# Substitutions in an antibody Fv against a LexA DNA-binding domain

Target, a LexA DNA-binding domain protein from Caldicellulosiruptor: MLSERQMHILSFIKSFHEDKKYGPTIKEIADGTGYSTTTVRNELISLEKRGFITRERGKYRTIVIN

Starting Fv: VH: EVQLQQSGAELVKPGASVKLSCKASGYTFTNGQMHWVKQRPGRGLEWIGRIFIQLDYIKYNLKFKSKATLTVDKPSSTAYMQLSSLTSEDSAVYYCARGSYELRNSMDYWGQGTTLTVSS VL: QAVVTQESALTTSPGETVTLTCRSSTGAVTTRNYANWVQEKPRHLFTGLIGGTNNRIPGVPARFSGSLIGNKAALTITGAQTEDEAIYFCALFINYQWVFGGGTKLTVL

Co-folded model of the target and the binder:
Amino acid sequence: MLSERQMHILSFIKSFHEDKKYGPTIKEIADGTGYSTTTVRNELISLEKRGFITRERGKYRTIVIN
Amino acid sequence: EVQLQQSGAELVKPGASVKLSCKASGYTFTNGQMHWVKQRPGRGLEWIGRIFIQLDYIKYNLKFKSKATLTVDKPSSTAYMQLSSLTSEDSAVYYCARGSYELRNSMDYWGQGTTLTVSS
Amino acid sequence: QAVVTQESALTTSPGETVTLTCRSSTGAVTTRNYANWVQEKPRHLFTGLIGGTNNRIPGVPARFSGSLIGNKAALTITGAQTEDEAIYFCALFINYQWVFGGGTKLTVL
């Protein structure tokens, strides 16, 4: 179901939120996982479409795992 | 066919703890979420929390954070909820419900419920 | 804390179309609230009907549909049947938590 890359991104989001109490930016996810910002952006679109995350369009630090 | 089989009714004394179980079958247990829900007579439903099983990521309703502990045993496809320091307010029917990400966060299949009675 | 409000009771007749609504105290209901509709029948029989606003759960009759109407989530039963007499709960994902409405008792006469 989830790819290794998608699991890695979700695990980063989980850990970031547990530490910071808000969601990471695309750049923070890319820096933390080692993927390009383009890769992260595409995977977040897929994860959101599949219902794994919610975010507010145009709003800062709103990514949450459902 | 998806089934969630919950443990039998419990009669317990105030101050005790209880561990309720929910055995899943008919699907890949690690695929999705398991939710727990409380129902008191005439009081509707309260969401207790859920575990995203593959990620081992638990989210609680703040009201239940010091009352409930959610765990899973992946080899047996069984979810557990422990309720601590029981009072009469904990007397209720408790349900497990499967969460499906594929149907955009649907609570699609529900267990039959476990009745908990806390009595002196 | 967020409150989710439903009609307490509605009455319909076989063959009629009925719509149940689900309102949030925090604002308009959107697809980001992933509205769920769940049916309770006697002896604590709970069945998921709709998730993610409008996704019918496999095995649920086609007469059940979910939507957003105005600022609310809605469950529409097109051509109600006597076996649809039940209590219907909605649930909304609000501020990272699920909140259930109080339930609507649907009577089919």
């Amino acid at each position: 179901m989830l790819s290794e890359r998608q699991m890695h991104i979700l695990s980063f989001i989980k850990s970031f939120h547990e530490d910071k109490k808000y969601g990471p930016t695309i750049k923070e996810i890319a820096d933390g996982t080692g993927y390009s910002t383009t890769t992260v952006r595409n995977e977040l679109i897929s994860l959101e479409k599949r219902g794994f995350i919610t975010r507010e369009r145009g709003k800062y630090r709103t990514i949450v795992i459902n | 066919e998806v089934q969630l089989q919950q443990s039998g009714a419990e009669l317990v004394k105030p101050g005790a703890s209880v561990k309720l179980s929910c055995k899943a079958s008919g699907y890949t247990f690690t695929n999705g979420q398991m939710h727990w829900v409380k129902q008191r007579p005439g009081r509707g439903l309260e969401w207790i929390g859920r575990i995203f099983i593959q990620l081992d990521y638990i989210k609680y309703n703040l009201k239940f954070k010091s009352k409930a502990t959610l765990t899973v045993d992946k080899p047996s496809s069984t979810a557990y909820m422990q309720l601590s320091s029981l009072t009469s307010e904990d007397s209720a029917v408790y349900y497990c419900a499967r969460g499906s990400y594929e149907l955009r966060n649907s609570m699609d299949y529900w267990g039959q419920g476990t009745t908990l009675t806390v009595s002196s | 804390q967020a409150v989710v409000t439903q009609e307490s009771a509605l009455t319909t007749s076989p063959g009629e179309t009925v719509t149940l609504t689900c309102r949030s105290s925090t604002g308009a209901v959107t697809t980001r609230n992933y509205a769920n509709w769940v049916q309770e029948k006697p002896r604590h029989l709970f069945t998921g009907l709709i998730g993610g606003t409008n996704n019918r759960i496999p095995g649920v009759p086609a007469r059940f549909s979910g939507s957003l109407i105005g600022n609310k989530a809605a469950l529409t039963i097109t051509g109600a049947q006597t076996e649809d007499e039940a209590i219907y709960f909605c649930a909304l994902f609000i501020n990272y938590q699920w909140v259930f409405g109080g339930g609507t008792k649907l009577t089919v006469l």

The site combines a helical face of the target (M7, L10, K14) with loop residues G51 to R55 and the C-terminal V64, I65 and N66. HC and LC mark the binder's heavy and light chains, each numbered sequentially. HC CDR-H2 lies along the helix, while CDR-H3 and the LC meet the loop and terminus.

Every structure and effect here is computed, and none is confirmed by experiment. Each mutant is built on and compared with the reference, the best design so far.

## HC Y57N + N105P

Is binding predicted to be impaired by HC Y57N + N105P? Yes, severely. In CDR-H2, Y57 rests against target K14 and I65, which the smaller asparagine only grazes. In CDR-H3, proline touches target G51 but loses N105's hydrogen bond to that backbone and its contact with N66. Either substitution could be responsible.

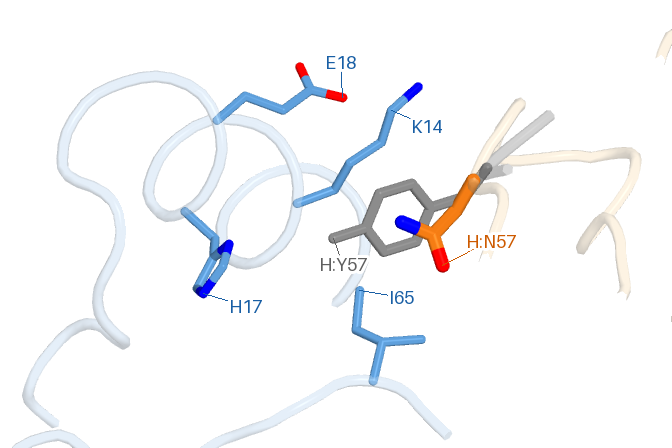
HC Y57N near target K14, H17, E18 and I65, with the old side chain gray, the new one orange and target residues blue. Each close-up shows one of several predicted models, with close polar atoms joined by dashes; the description keeps to bonds found in a majority of the models.

## HC Y101D

Is the HC Y101D mutant predicted to bind more strongly? No, far more weakly. This CDR-H3 tyrosine covers target G51, F52 and N66 and hydrogen-bonds to the N66 backbone. Aspartate merely brushes target M1, R50 and F52. A short, charged group probably cannot replace a ring on this largely nonpolar patch.

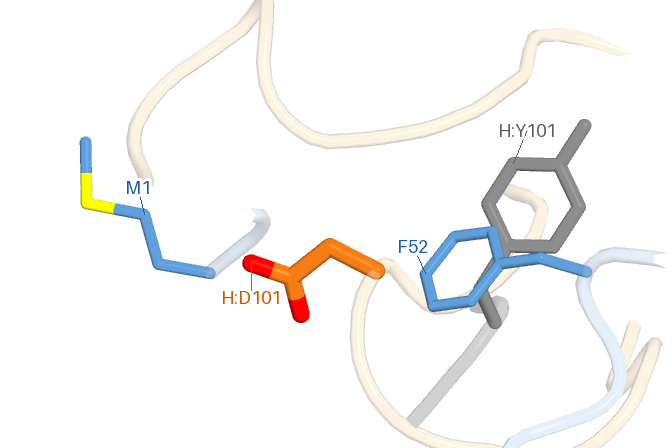
HC Y101D near target M1 and F52, with the old binder laid onto the new pose.

## LC F93Q

How does LC F93Q compare with the reference? It is predicted to bind more tightly and becomes the new reference. In CDR-L3, phenylalanine simply leans on target N66, whereas glutamine hydrogen-bonds to it, plausibly a better match for a polar residue. HC K59 also gains a hydrogen bond to the target I65 backbone.

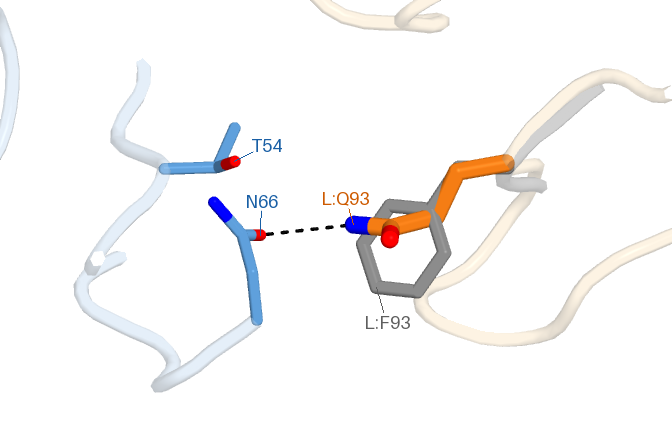
LC F93Q near target T54 and N66.

## LC Q93W

Does LC Q93W impair predicted binding? Yes, it does. Tryptophan still hydrogen-bonds to target N66 and lies against it, but HC K59 loses its bond to target I65, and HC N105 its contact with N66. The bulky ring may displace its neighbors.

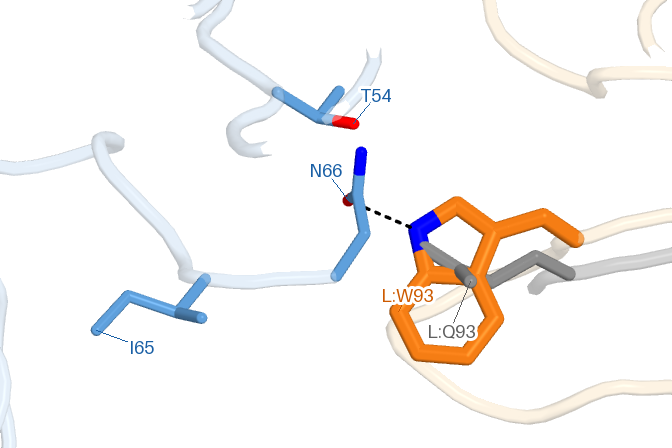
LC Q93W near target T54, I65 and N66.

## HC F52Y + D56E

Is HC F52Y + D56E expected to strengthen binding? No, it appears to weaken it greatly. HC F52 sits among hydrophobic target L10, F52 and I65, and tyrosine keeps only I65. Its CDR-H2 neighbor at 56 loses a backbone hydrogen bond with target K14. A hydroxyl may suit that greasy patch poorly, but the substitutions are not tested separately.

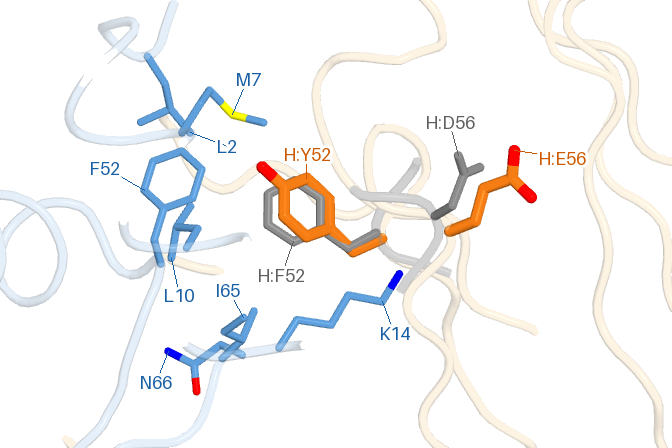
HC F52Y + D56E near target L10, K14, F52 and I65.

## HC R104D + LC R32F

How does HC R104D + LC R32F fare against the reference? Its predicted binding is much weaker. HC R104 hardly reaches target K49, and aspartate settles against target R50. In CDR-L1, phenylalanine meets target E48, giving up arginine's contact with T54 and hydrogen bond to the R55 backbone. Removing a positive charge near target R57 evidently does not rescue the pair.

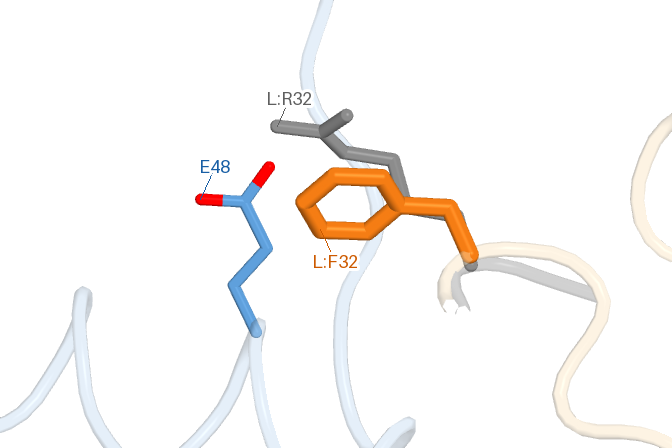
LC R32F near target E48, with the old binder laid onto the new pose.

## HC L55P

Is modelled binding impaired by HC L55P? Yes, drastically, and the complex cannot be placed reliably. Leucine nestles against target M7, L10 and S11, with its backbone hydrogen-bonded to K14. Proline has less reach and restricts the backbone, so it may distort CDR-H2.

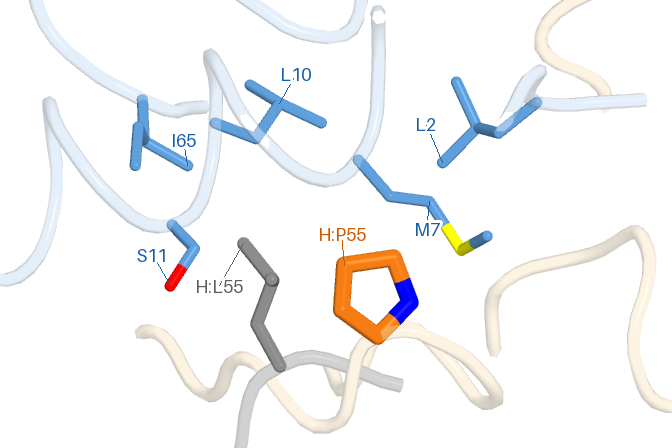
HC L55P near target M7, L10, S11 and I65.

## HC R50Q

Is HC R50Q predicted to bind more strongly? No, it appears comparable, and the reference stays. This CDR-H2 arginine hydrogen-bonds to the backbone of target I65 and N66, while glutamine only skims N66. Those bonds seem to add little net benefit.

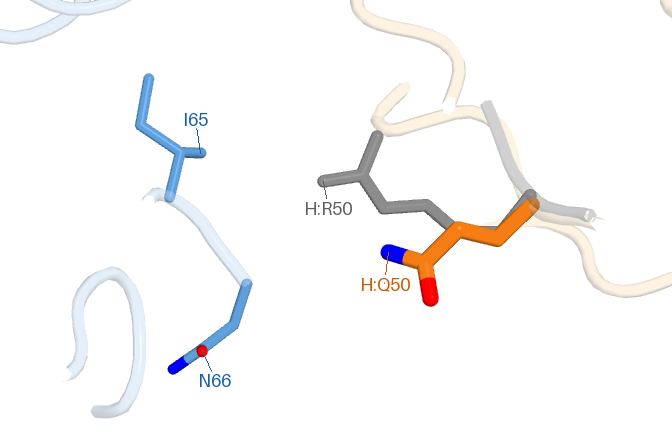
HC R50Q near target I65 and N66.

## HC F52W + R104P

How does HC F52W + R104P compare with the reference? It is predicted to bind more weakly. Tryptophan keeps target F52 and hydrogen-bonds to the N66 backbone, but leaves L10 and I65. Proline gains target G51 and F52, while HC Y101 slips off G51 and N66 toward L2. The new contacts apparently fail to repay the lost ones.

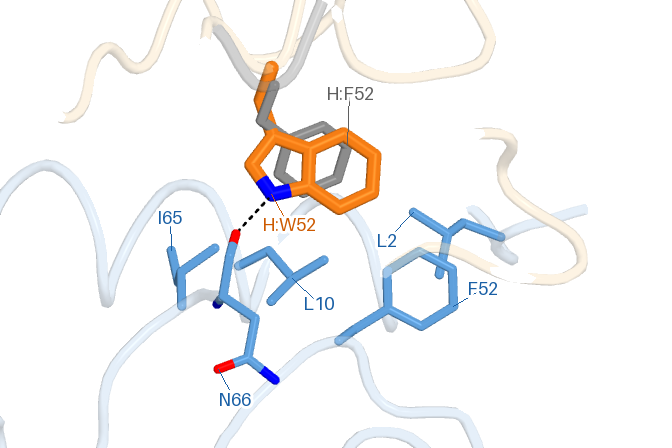
HC F52W near target L10, F52, I65 and N66.

## HC R50K + Y101Q

Is binding expected to suffer with HC R50K + Y101Q? Yes, heavily. Lysine keeps the bond to the target N66 backbone but not I65. Glutamine retains most of tyrosine's contacts, and HC E102 gains a salt bridge with target R50. The contacts hardly explain so large a drop, though the missing ring is a suspect.

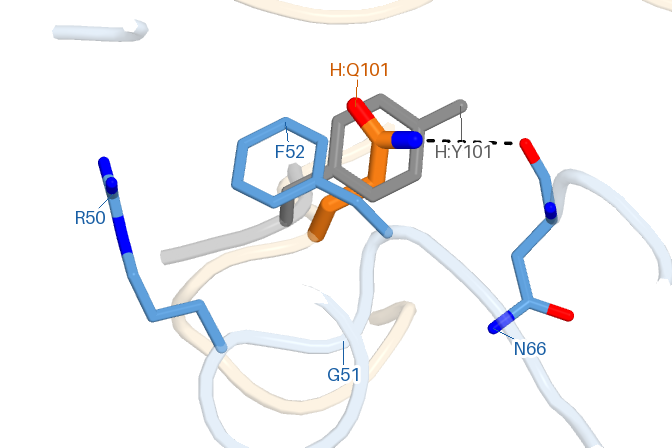
HC Y101Q near target R50, G51, F52 and N66.

## HC Y57F

Does HC Y57F strengthen predicted binding? No, it weakens it. Phenylalanine lies against target K14 and I65 just as tyrosine does. The hydroxyl appears to matter, for reasons the contacts do not reveal.

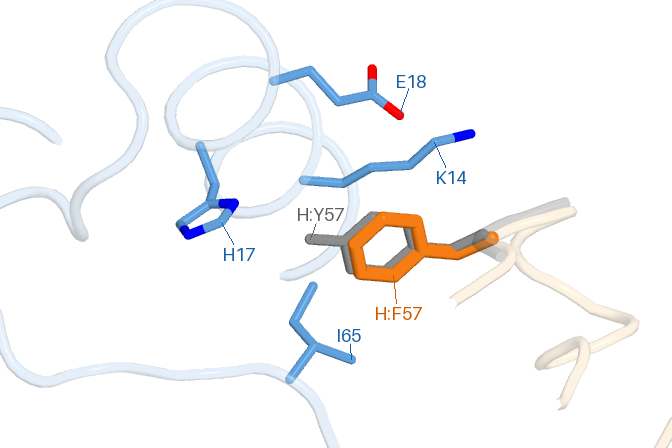
HC Y57F near target K14, H17, E18 and I65.

## LC Y34I + Q93N

How does LC Y34I + Q93N measure up to the reference? It is modelled as binding far more weakly. In CDR-L1, Y34 hydrogen-bonds to target T54, N66 and the I53 backbone, while isoleucine can only touch N66. Asparagine at 93, shorter than glutamine, makes no lasting contact. Both substitutions strip polar links, so their shares are unclear.

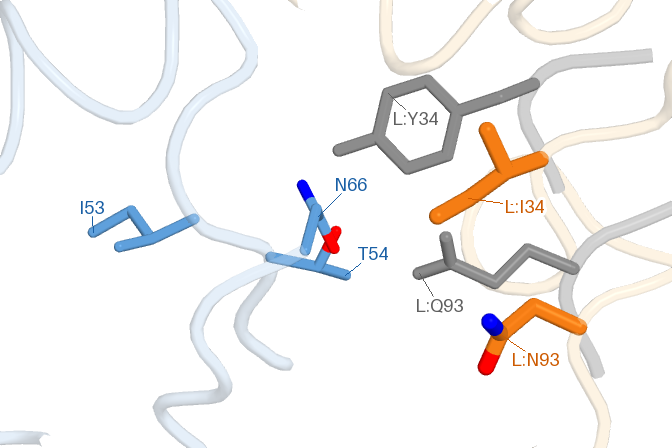
LC Y34I + Q93N near target I53, T54 and N66.

## LC Y96W

Is predicted binding impaired by LC Y96W? No, it is preserved, and the reference is unchanged. The larger CDR-L3 ring keeps target V64 and also reaches T54. There seems to be room here, but no clear reward for filling it.

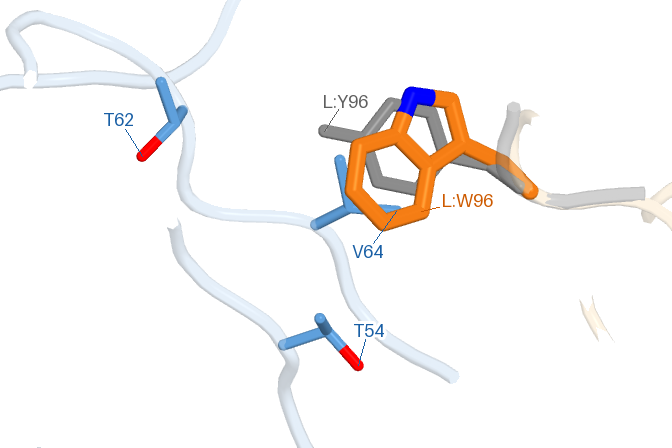
LC Y96W near target T54, T62 and V64.

## HC Y101V

Is HC Y101V expected to bind more strongly? No, much more weakly. Valine holds target F52 but loses G51 and N66, and HC R50 and HC F52 also shed contacts. Together with Y101D, this suggests that the position needs tyrosine's size and shape, beyond mere hydrophobicity.

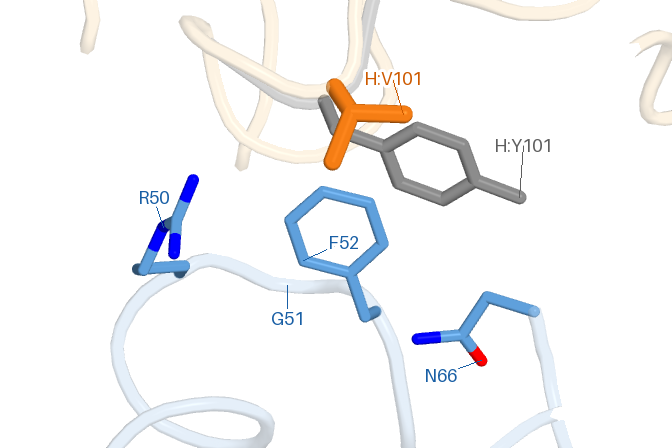
HC Y101V near target R50, G51, F52 and N66.

## HC R50Y + Y101W

How does HC R50Y + Y101W compare with the reference? Predicted binding is far weaker, with no trustworthy arrangement of the complex. Both original residues hydrogen-bond to the target N66 backbone. Bulkier rings may crowd that terminus, but new contacts cannot be assigned.

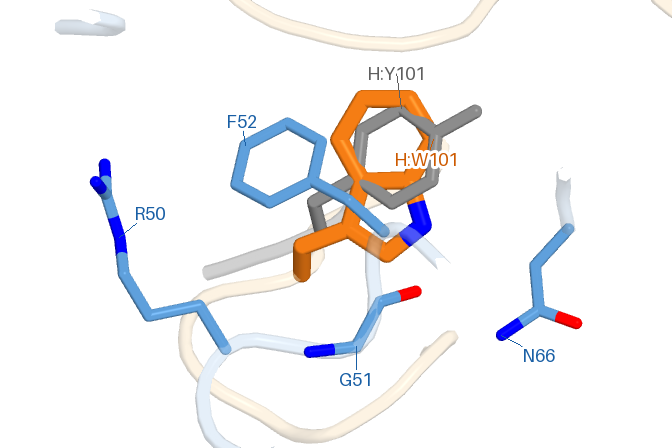
HC Y101W near target R50, G51, F52 and N66.

## HC R104P + N105T

Is binding predicted to be impaired by HC R104P + N105T? Not at all; it is enhanced, and this mutant becomes the reference. Where arginine scarcely meets target K49, proline fits against target R50, G51 and F52, and threonine maintains the N66 contact. HC Y101 trades target G51 and its N66 backbone bond for M1 and L2, while HC F52 leaves L10.

Closer nonpolar packing and a stiffer CDR-H3 may explain the gain. R104P also appears in the weaker mutant with F52W, so the credit belongs to the pair.

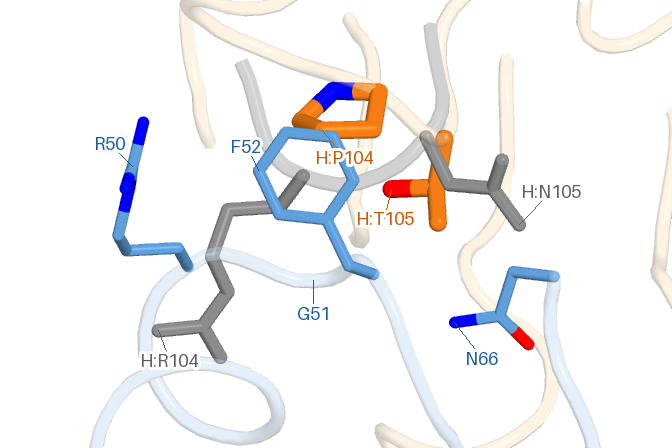
HC R104P + N105T near target R50, G51, F52 and N66, with the old binder laid onto the new pose.

## HC L55W + LC Y96W

Is HC L55W + LC Y96W predicted to bind more strongly? No, far more weakly, and its placement is too uncertain to read contacts. In the reference, HC L55 fits against target M7, L10 and I65, and LC Y96 against V64. Since Y96W alone is neutral in the earlier reference, crowding by L55W is the likelier cause.

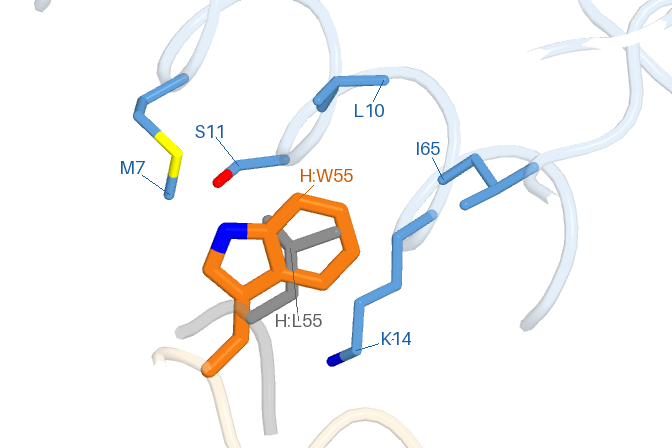
HC L55W near target M7, L10, S11, K14 and I65.

## What this target wants

The best design overall: VH: EVQLQQSGAELVKPGASVKLSCKASGYTFTNGQMHWVKQRPGRGLEWIGRIFIQLDYIKYNLKFKSKATLTVDKPSSTAYMQLSSLTSEDSAVYYCARGSYELPTSMDYWGQGTTLTVSS VL: QAVVTQESALTTSPGETVTLTCRSSTGAVTTRNYANWVQEKPRHLFTGLIGGTNNRIPGVPARFSGSLIGNKAALTITGAQTEDEAIYFCALQINYQWVFGGGTKLTVL

It carries LC F93Q and HC R104P + N105T. Its modelled interface is confident, and it is predicted to bind far better than the starting Fv.

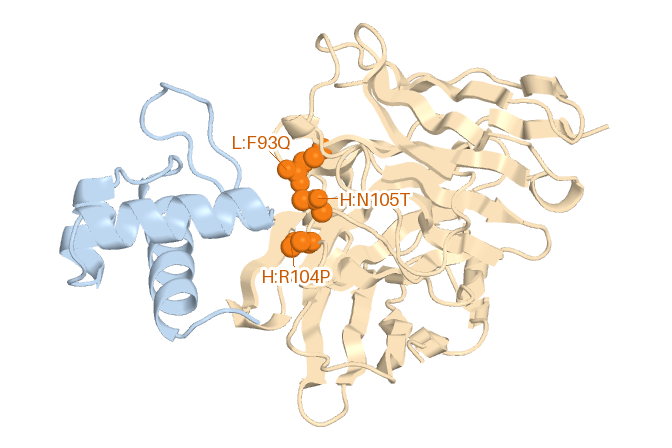
The final complex, with the target pale blue, the binder pale orange and side chains that differ from the start as orange spheres.

Along the target's helix and I65, the predictions favor well-fitted hydrophobic groups: leucine at HC 55, probably phenylalanine at HC 52, and tyrosine, hydroxyl included, at HC 57. Around target F52 they favor tyrosine at HC 101, with proline and threonine together at HC 104 and 105.

Near target T54, R55 and N66, they favor hydrogen-bonding side chains: glutamine at LC 93 and, on evidence from paired substitutions only, tyrosine at LC 34 and arginine at LC 32. HC 50 tolerates glutamine, and LC 96 tryptophan.

The predictions argue against small or charged residues at HC 101, proline at HC 55, and extra bulk at LC 93 and probably HC 52 and 55.